User: The target is a PilZ domain protein from Planctomycetota.

Target sequence: MPLTLGPQAQHEGREHPRIPLPAMYTLLRLRKLDAPHFDRTGHIYDISMSGIRFELDFPLEPGEQVEVKIMLPGSSQLTFSASGTIIRMHTDDECGPVRMGLAFNEFGSINERIKLQQYINYRGFLPEDAPSRAA

Starting nanobody, numbered sequentially: EVQLVESGGGVVQPGGSLRLSCAASGSTVKNNVMAWYRQAPGKQRELVALINSFGFKFSADSVKGRFTISRVNAKDTVYLQMNSLRPEDTALYYCYMNRRLGFSVKQYWGQGTLVTVSS

This is the structural model for those sequences.
């Protein structure tokens, strides 16, 4: 991972490789911070320690503050929660699900942050679980 | 209990600079999510810049390269340095915090400081 840009020089270092995920084997539950219930569901296309690209069947505006619960595939499923900010939208084909980016703001616990880092460092995905290998 | 007080707004010419301050009381700014949002007349409130709990910074595309968020934990204060100001930056600027309290994430808003960019 290259060095952080100047505006991020004071950040904790994060060499944030982004790994692809087999989206149909992922689960994301989402709520807006001003709403009481996790009433949105989606799938994740890739992940880094800094965020995700994902799809949601009901779009959110960039800048929305949200909380997510995430389940990633593996021999032991990784489940974690985080708060984040909706940052951009990908246009898909004309009829596909809405694709969005989310920047993580805070993980639910230090242990979940550590587990995600280990997941990214050592696996990416289980060998026989998913077809996608793109980085 | 948690209060956010913005200051530093005012009238400035295009191309000028301003520095907004947000003083937090009733909470620290360290390890919390701090952000600046703005709302121009007739428009929706939009995110301008954010610094997350582990120090990662984000800026909206419309201000990238011109605005910089920072925080000084010892002063419980967050700043927005605004350079190369344009008339479209005219808006009421709000300080925002969220923090995790147990199982919930609580949100706090300041009252806003007005920035006017005009010749």
């Amino acid at each position: 991972m290259p060095l952080t840009l100047g505006p991020q020089a004071q950040h904790e270092g994060r060499e944030h490789p982004r790994i692809p995920l087999p989206a149909m084997y992922t689960l994301l539950r989402l709520r807006k911070l001003d709403a009481p219930h996790f009433d949105r569901t989606g799938h994740i296309y890739d992940i880094s320690m800094s965020g995700i690209r994902f799809e949601l069947d009901f779009p959110l505006e960039p800048g929305e503050q949200v909380e997510v619960k995430i389940m990633l595939p593996g021999s032991s499923q990784l489940t974690f929660s985080a708060s984040g900010t909706i940052i951009r939208m990908h246009t898909d084909d004309e009829c596909g699900p809405v694709r969005m980016g989310l920047a993580f703001n805070e993980f639910g616990s230090i242990n979940e942050r550590i587990k995600l880092q280990q997941y990214i460092n050592y696996r990416g995905f289980l060998p026989e679980d998913a077809p996608s290998r793109a980085a | 209990e948690v209060q956010l007080v913005e200051s530093g707004g005012g009238v400035v010419q295009p191309g000028g600079s301003l520095r907004l301050s947000c003083a937090a009381s009733g909470s620290t700014v360290k390890n919390n999510v701090m952000a600046w949002y703005r709302q121009a007349p007739g428009k929706q409130r939009e995110l301008v810049a954010l610094i997350n709990s582990f120090g990662f910074k984000f800026s909206a595309d419309s201000v990238k390269g011109r605005f910089t968020i920072s925080r000084v934990n010892a002063k419980d204060t967050v700043y927005l340095q605004m350079n190369s100001l344009r008339p479209e930056d005219t808006a009421l600027y709000y300080c925002y915090m969220n923090r995790r309290l147990g199982f919930s994430v609580k949100q706090y808003w300041g009252q806003g400081t007005l920035v006017t960019v005009s010749s």

Reply: All structures and binding outcomes here come from computation, not measurement.

User: What happens when the nanobody takes Leu50→Trp, Phe54→Ser and Phe58→Ile, all in CDR2?

Reply: This mutant ranks far worse than the start and has no reliable pose. Serine removes a ring that lay against the target's Asn105, Phe107 and Arg113, a plausible loss, though the other substitutions could also be responsible.

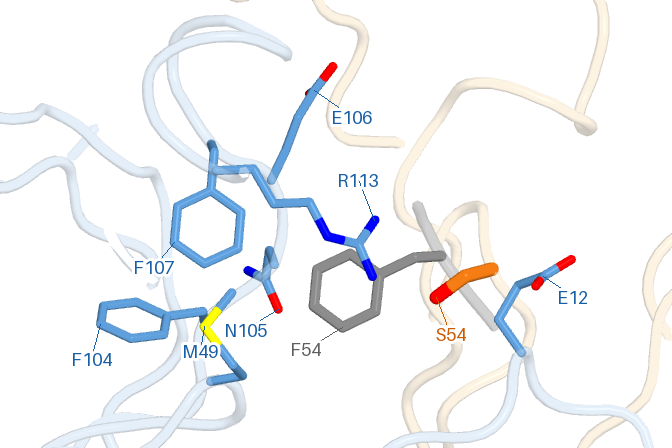
Phe54→Ser overlaid on the starting pose near target Asn105, Phe107 and Arg113, with the old side chain gray, the new one orange and target residues blue. Each close-up shows one of several predicted models, with close polar atoms joined by dashes; only those that persist from model to model count as bonds in the text.

User: What about Val105→Phe in CDR3?

Reply: It ranks about level with the start, which remains the working design. The ring keeps valine's contact with target Leu33 and reaches Glu67 and Ser83. Meanwhile, the nanobody's Arg100 switches its salt bridge from target Glu67 to Glu106, so gains and losses may cancel.

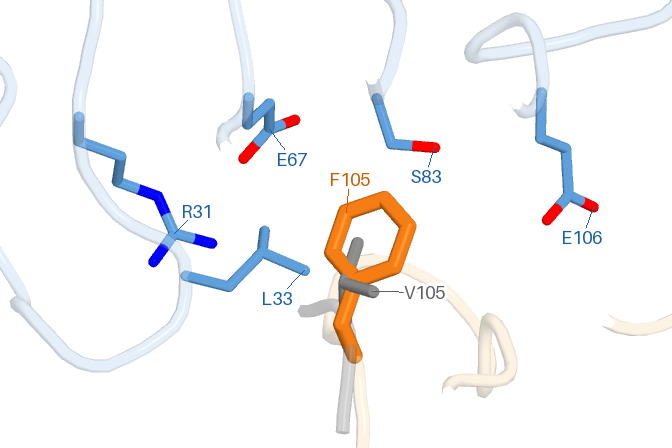
Val105→Phe beside target Leu33, Glu67 and Ser83.

User: And Phe54→Tyr?

Reply: This is predicted to stabilize the complex and enters the working design. The pose shifts, and the ring stays against target Phe107 and Arg113 while trading Asn105 for Glu106. Tyrosine also hydrogen-bonds to the Phe107 backbone, suggesting that its hydroxyl adds a polar anchor without sacrificing aromatic packing.

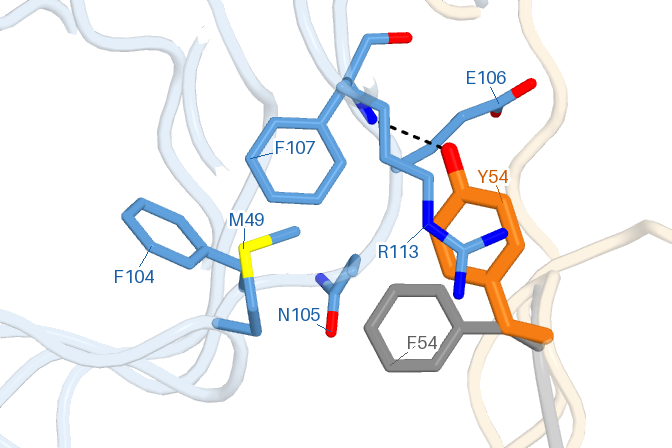
Phe54→Tyr among target Glu106, Phe107 and Arg113.

User: How do Tyr54→His, Phe58→Trp and Arg100→Asn fare together?

Reply: They rank far worse, with no dependable pose. Histidine shrinks the ring at 54, tryptophan enlarges the one touching target Ile87, and asparagine cannot reproduce the salt bridge to target Glu67. Their effects cannot be separated.

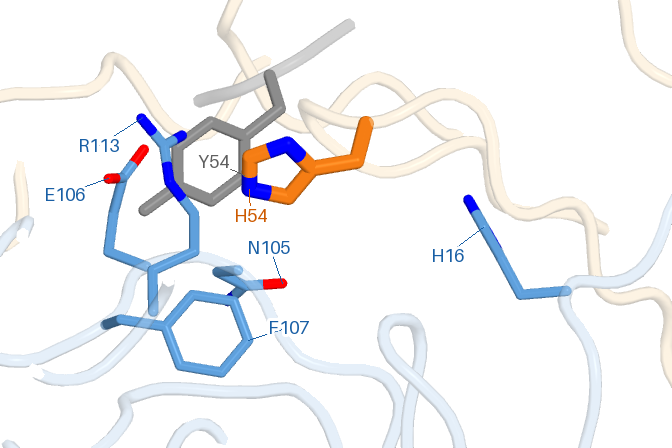
Tyr54→His near target Glu106, Phe107 and Arg113.

User: Suppose we combine Val33→Thr in CDR1 with Leu50→Ser and Arg100→Tyr?

Reply: The combination is predicted to destabilize the complex severely, leaving its geometry uncertain. Polar groups replace the valine against target Asn105 and the leucine grazing Gln65, Thr85 and Asn105. The charge that paired with target Glu67 also disappears, and any of these could matter.

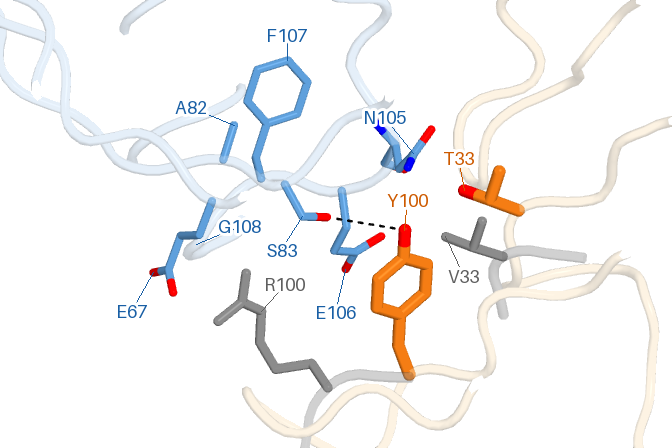
Arg100→Tyr and Val33→Thr near target Glu67, Asn105 and Gly108.

User: What does Asn98→Leu do in CDR3?

Reply: It ranks worse. Asparagine hydrogen-bonded to target Gln65, whereas leucine only brushes Leu33, Gln65 and Asn105 in a shifted pose. Leucine is similar in size but has no polar group, so the lost bonding is a likely cause.

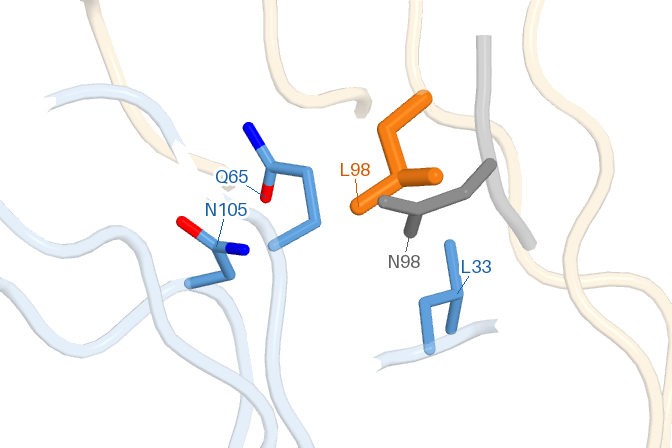
Asn98→Leu near target Leu33, Gln65 and Asn105.

User: And Val33→Ala with Val105→Phe?

Reply: The pair ranks better, and both join the working design. Alanine still touches target Asn105, while phenylalanine extends from target Leu33 to Glu67, Ala82, Ser83 and Glu106. As the pose shifts, the nanobody's Tyr54 moves its hydrogen bond to the target's Met49 backbone. Val105→Phe alone made little difference on the starting design, so the smaller alanine may help the ring settle, but alanine is not tested separately.

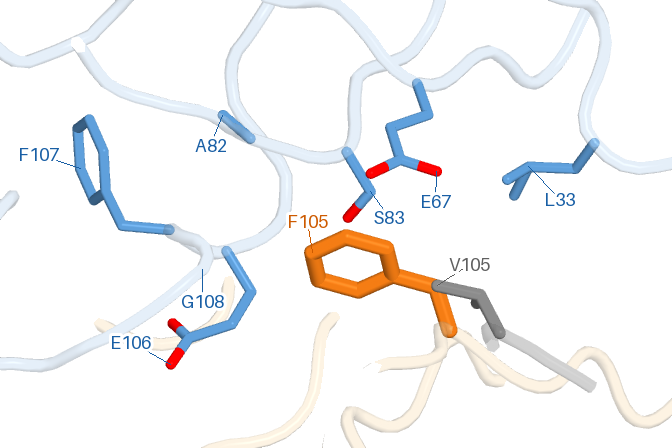
Val105→Phe with target Leu33, Glu67, Ala82, Ser83 and Glu106.

User: What about Phe58→Ile by itself?

Reply: It ranks far worse. Phenylalanine rested on target Ile87, whereas isoleucine meets Thr85 and Ala103, and the pose moves. Hydrophobicity alone seems insufficient here, and the ring's reach or flat shape probably matters.

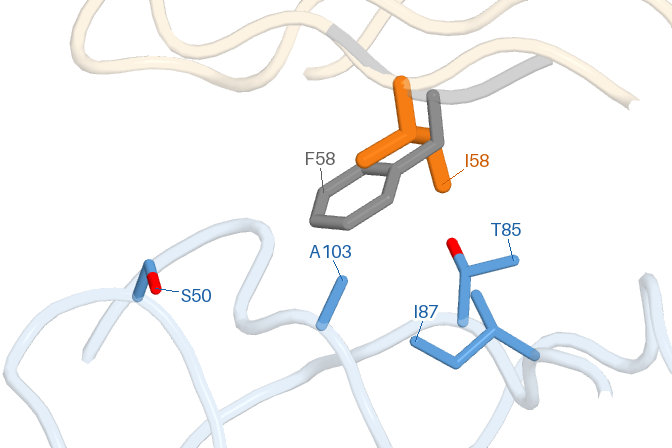
Phe58→Ile near target Thr85, Ile87 and Ala103.

User: How does a mutant with Tyr54→Phe, Phe56→Tyr and Asn98→Arg do?

Reply: A large destabilization is predicted, and no pose is trustworthy. Position 54 loses the hydroxyl that could bond to target Met49, while the ring against target His16 and Ser50 gains one. A long, charged arginine replaces the asparagine now bonded to target Ser83. No single cause can be assigned.

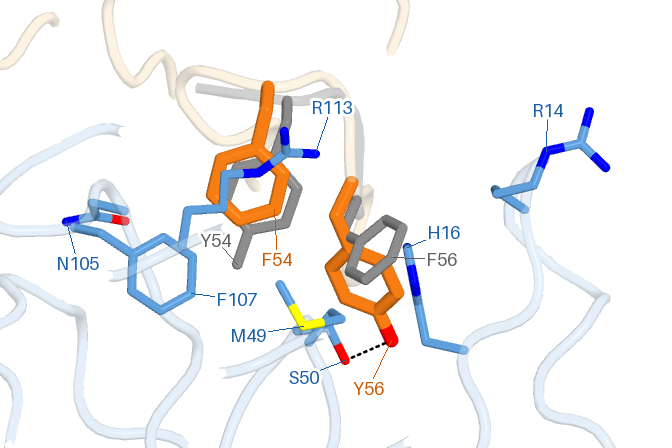
Tyr54→Phe and Phe56→Tyr near target His16, Met49, Ser50 and Phe107.

User: And Asn98→Gln?

Reply: Its rank is essentially unchanged, so the working design keeps asparagine. Glutamine retains the hydrogen bond to target Ser83 and adds bonds to Gln65 and Asn105, but the nanobody's Tyr96 loses its own bond to Gln65. Either amide appears acceptable, and extra hydrogen bonds need not bring a net gain.

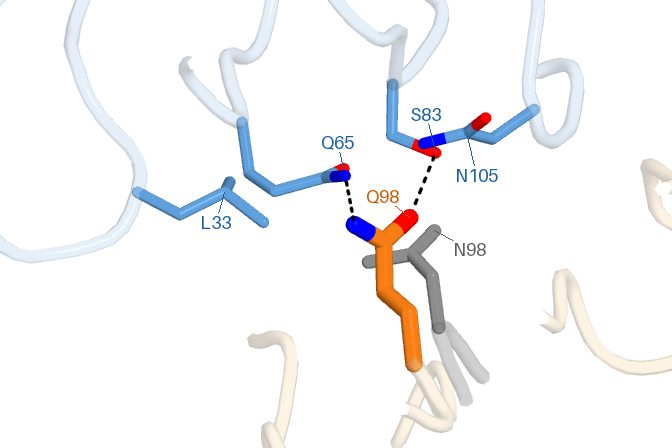
Asn98→Gln among target Leu33, Gln65, Ser83 and Asn105.

User: What follows from Tyr54→Thr and Phe56→Leu?

Reply: The mutant ranks far worse and cannot be placed reliably. Tyrosine lay against target Met49, Phe107 and Arg113, and phenylalanine against His16 and Ser50. The smaller replacements probably cannot cover that surface.

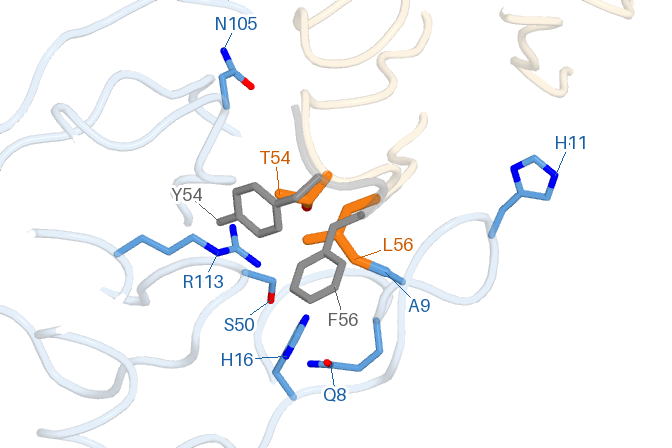
Tyr54→Thr and Phe56→Leu near target His16, Ser50 and Arg113.

User: What if Phe56→Leu is paired with Asn98→Asp?

Reply: That is predicted to destabilize the complex greatly, with no clear pose. The ring against target His16 is lost, and a negative charge replaces the neutral amide bonded to target Ser83. Partly burying that charge could be costly, but either substitution may be responsible.

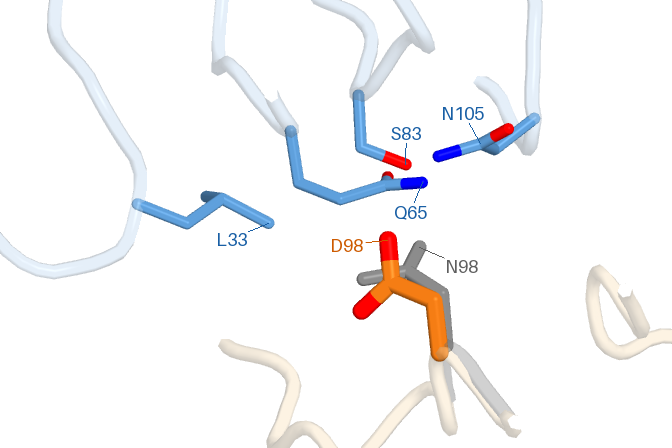
Asn98→Asp overlaid on the working design's pose near target Gln65, Ser83 and Asn105.

User: And Tyr96→Glu in CDR3?

Reply: Alone, it ranks far worse and yields no convincing pose. Tyrosine both lay against target Gln65 and hydrogen-bonded to it. Glutamate can accept hydrogen bonds, but it lacks the ring and brings a charge, which probably suits this site poorly.

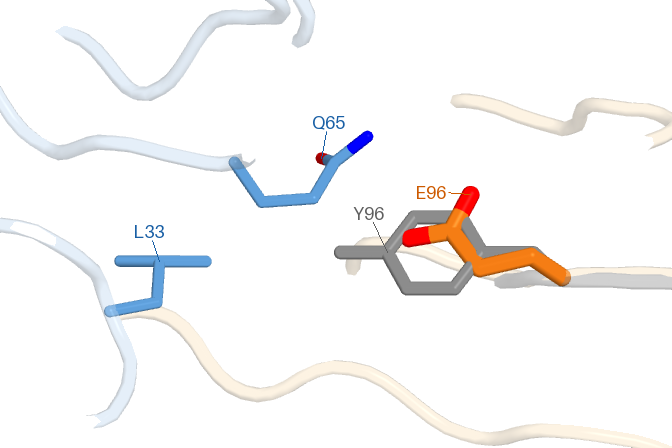
Tyr96→Glu near target Leu33 and Gln65.

User: How about Lys30→Arg in CDR1, with Ser53→Ala and Gly55→Asp in CDR2?

Reply: Together they are predicted to stabilize the complex, and all three enter the working design. Positions 30 and 55 make no lasting target contact before or after. Alanine gives up serine's side-chain hydrogen bonds but keeps the backbone pairing with target Asn105 and still touches Glu106. The nanobody's Tyr54 bonds to the target's Phe107 backbone again, and its Arg100 gains a backbone hydrogen bond to Glu106. These contacts do not reveal which substitution helps.

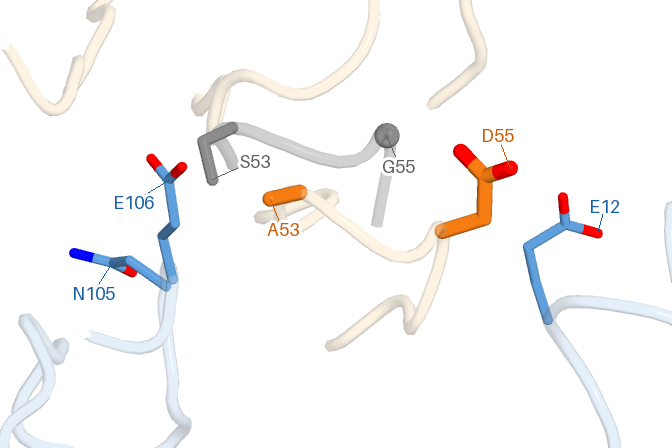
Ser53→Ala and Gly55→Asp near target Glu12, Asn105 and Glu106.

User: What do Asp55→Arg, Phe56→Ser and Tyr96→Phe do?

Reply: They rank far worse. Position 55 still has no stable partner. Serine hydrogen-bonds to target His16 but loses the ring's packing on His16 and Ser50, while phenylalanine at 96 touches target Gln65 without tyrosine's hydrogen bond. Both losses are plausible contributors.

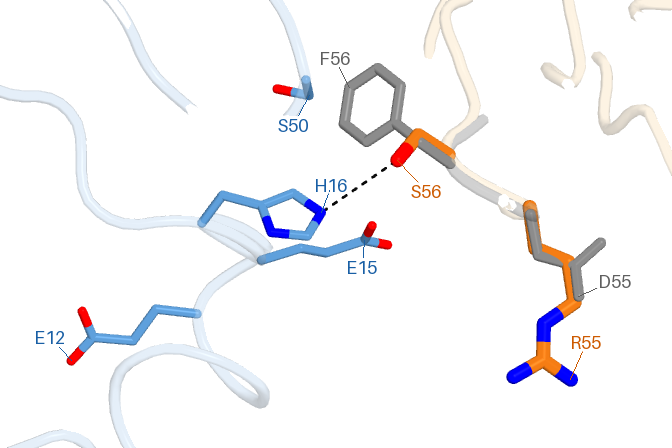
Phe56→Ser and Asp55→Arg near target Glu15, His16 and Ser50.

User: And Leu50→Arg with Phe58→Leu?

Reply: The prediction is a strongly destabilized complex without a settled pose. Arginine brings bulk and charge where leucine grazed target Thr85, Ala103 and Asn105. The ring on target Ile87 also goes, as it did with Phe58→Ile, though its share of the effect is unknown.

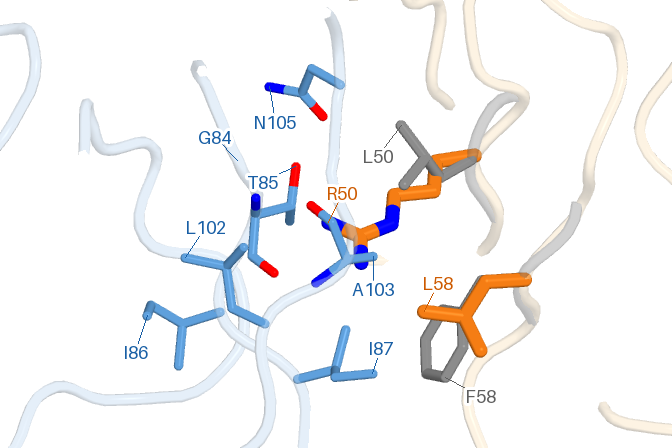
Leu50→Arg and Phe58→Leu overlaid on the working design's pose near target Thr85, Ile87 and Ala103.

User: What about Leu50→Ile, Phe56→Tyr and Arg100→Ser?

Reply: This mutant ranks worse. Position 50 still touches the target only lightly, and tyrosine keeps the contacts with target His16 and Ser50. Arginine had a salt bridge to target Glu106 and a hydrogen bond to the Gly108 backbone, whereas serine merely skims Glu106. That is the likeliest cause, although it is not isolated.

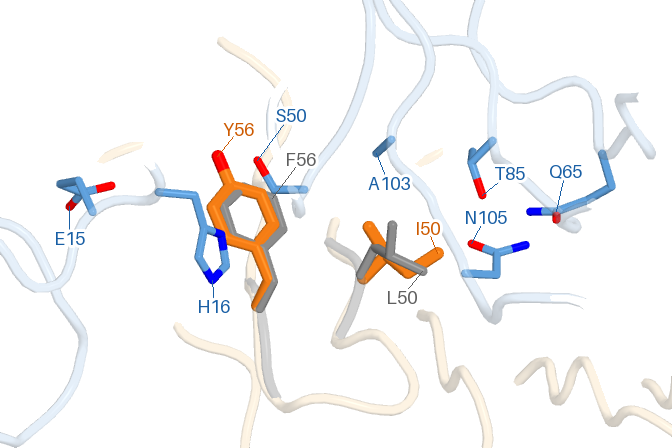
Phe56→Tyr and Leu50→Ile near target His16, Ser50, Thr85 and Asn105.

User: And Ala53→Leu with Tyr96→Asp?

Reply: The pair ranks far worse, and the pose shifts. Leucine still touches target Glu106 but loses the backbone pairing with Asn105, perhaps because its bulk holds the chains apart. Aspartate keeps a hydrogen bond to target Gln65 without the ring's packing. Either could account for the decline.

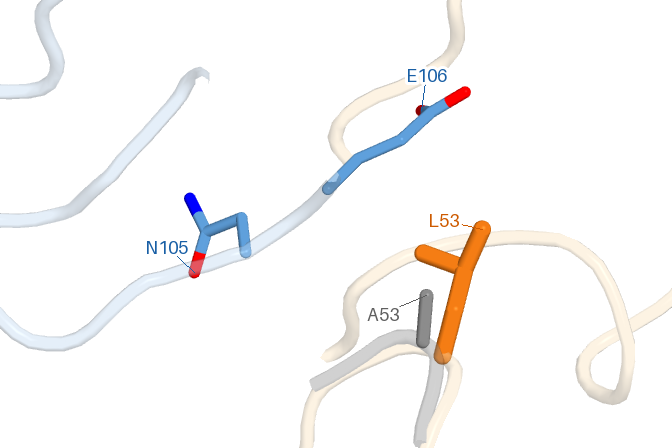
Ala53→Leu beside target Asn105 and Glu106.

User: Which design ranks best overall?

Reply: The working design with Lys30→Arg, Val33→Ala, Ser53→Ala, Phe54→Tyr, Gly55→Asp and Val105→Phe. It ranks far better than the start, and its interface is predicted with confidence.

Its sequence: EVQLVESGGGVVQPGGSLRLSCAASGSTVRNNAMAWYRQAPGKQRELVALINAYDFKFSADSVKGRFTISRVNAKDTVYLQMNSLRPEDTALYYCYMNRRLGFSFKQYWGQGTLVTVSS

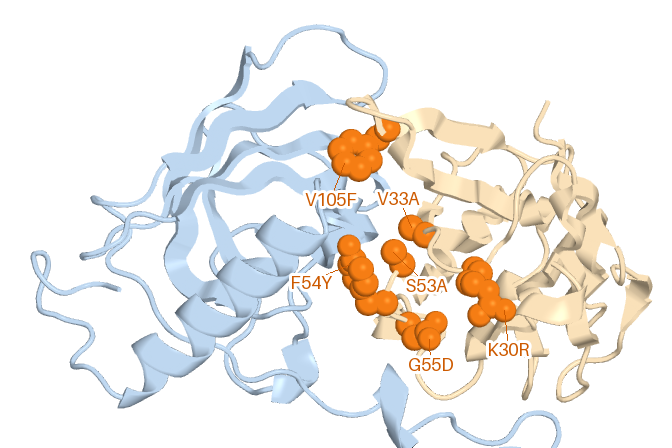
The whole final complex, with the target pale blue, the nanobody pale orange and side chains that differ from the start as orange spheres.

User: What does this target want from a binder?

Reply: The predictions favor aromatic packing supported by well-placed polar groups. The clearest evidence is for the nanobody's Tyr54 against target Phe107 and Arg113, Phe58 on target Ile87, Tyr96 on target Gln65, and a neutral amide at 98 near target Ser83.

Combined substitutions give weaker support for a small residue at 53 that permits backbone pairing with target Asn105, a ring at 56 against target His16, and arginine at 100 beside target Glu106. They also favor alanine at 33 together with phenylalanine at 105, whose ring covers target Leu33 and Ala82. The nanobody's Tyr37 and Asn52, never varied, add hydrogen bonds to the target's Gly63 and Phe104 backbones.

The predictions argue against isoleucine at 58, an acid at 96 and leucine at 98. Less certainly, they discourage giving up the rings at 54 and 56, adding bulk at 53, or putting charge at 50 or 98.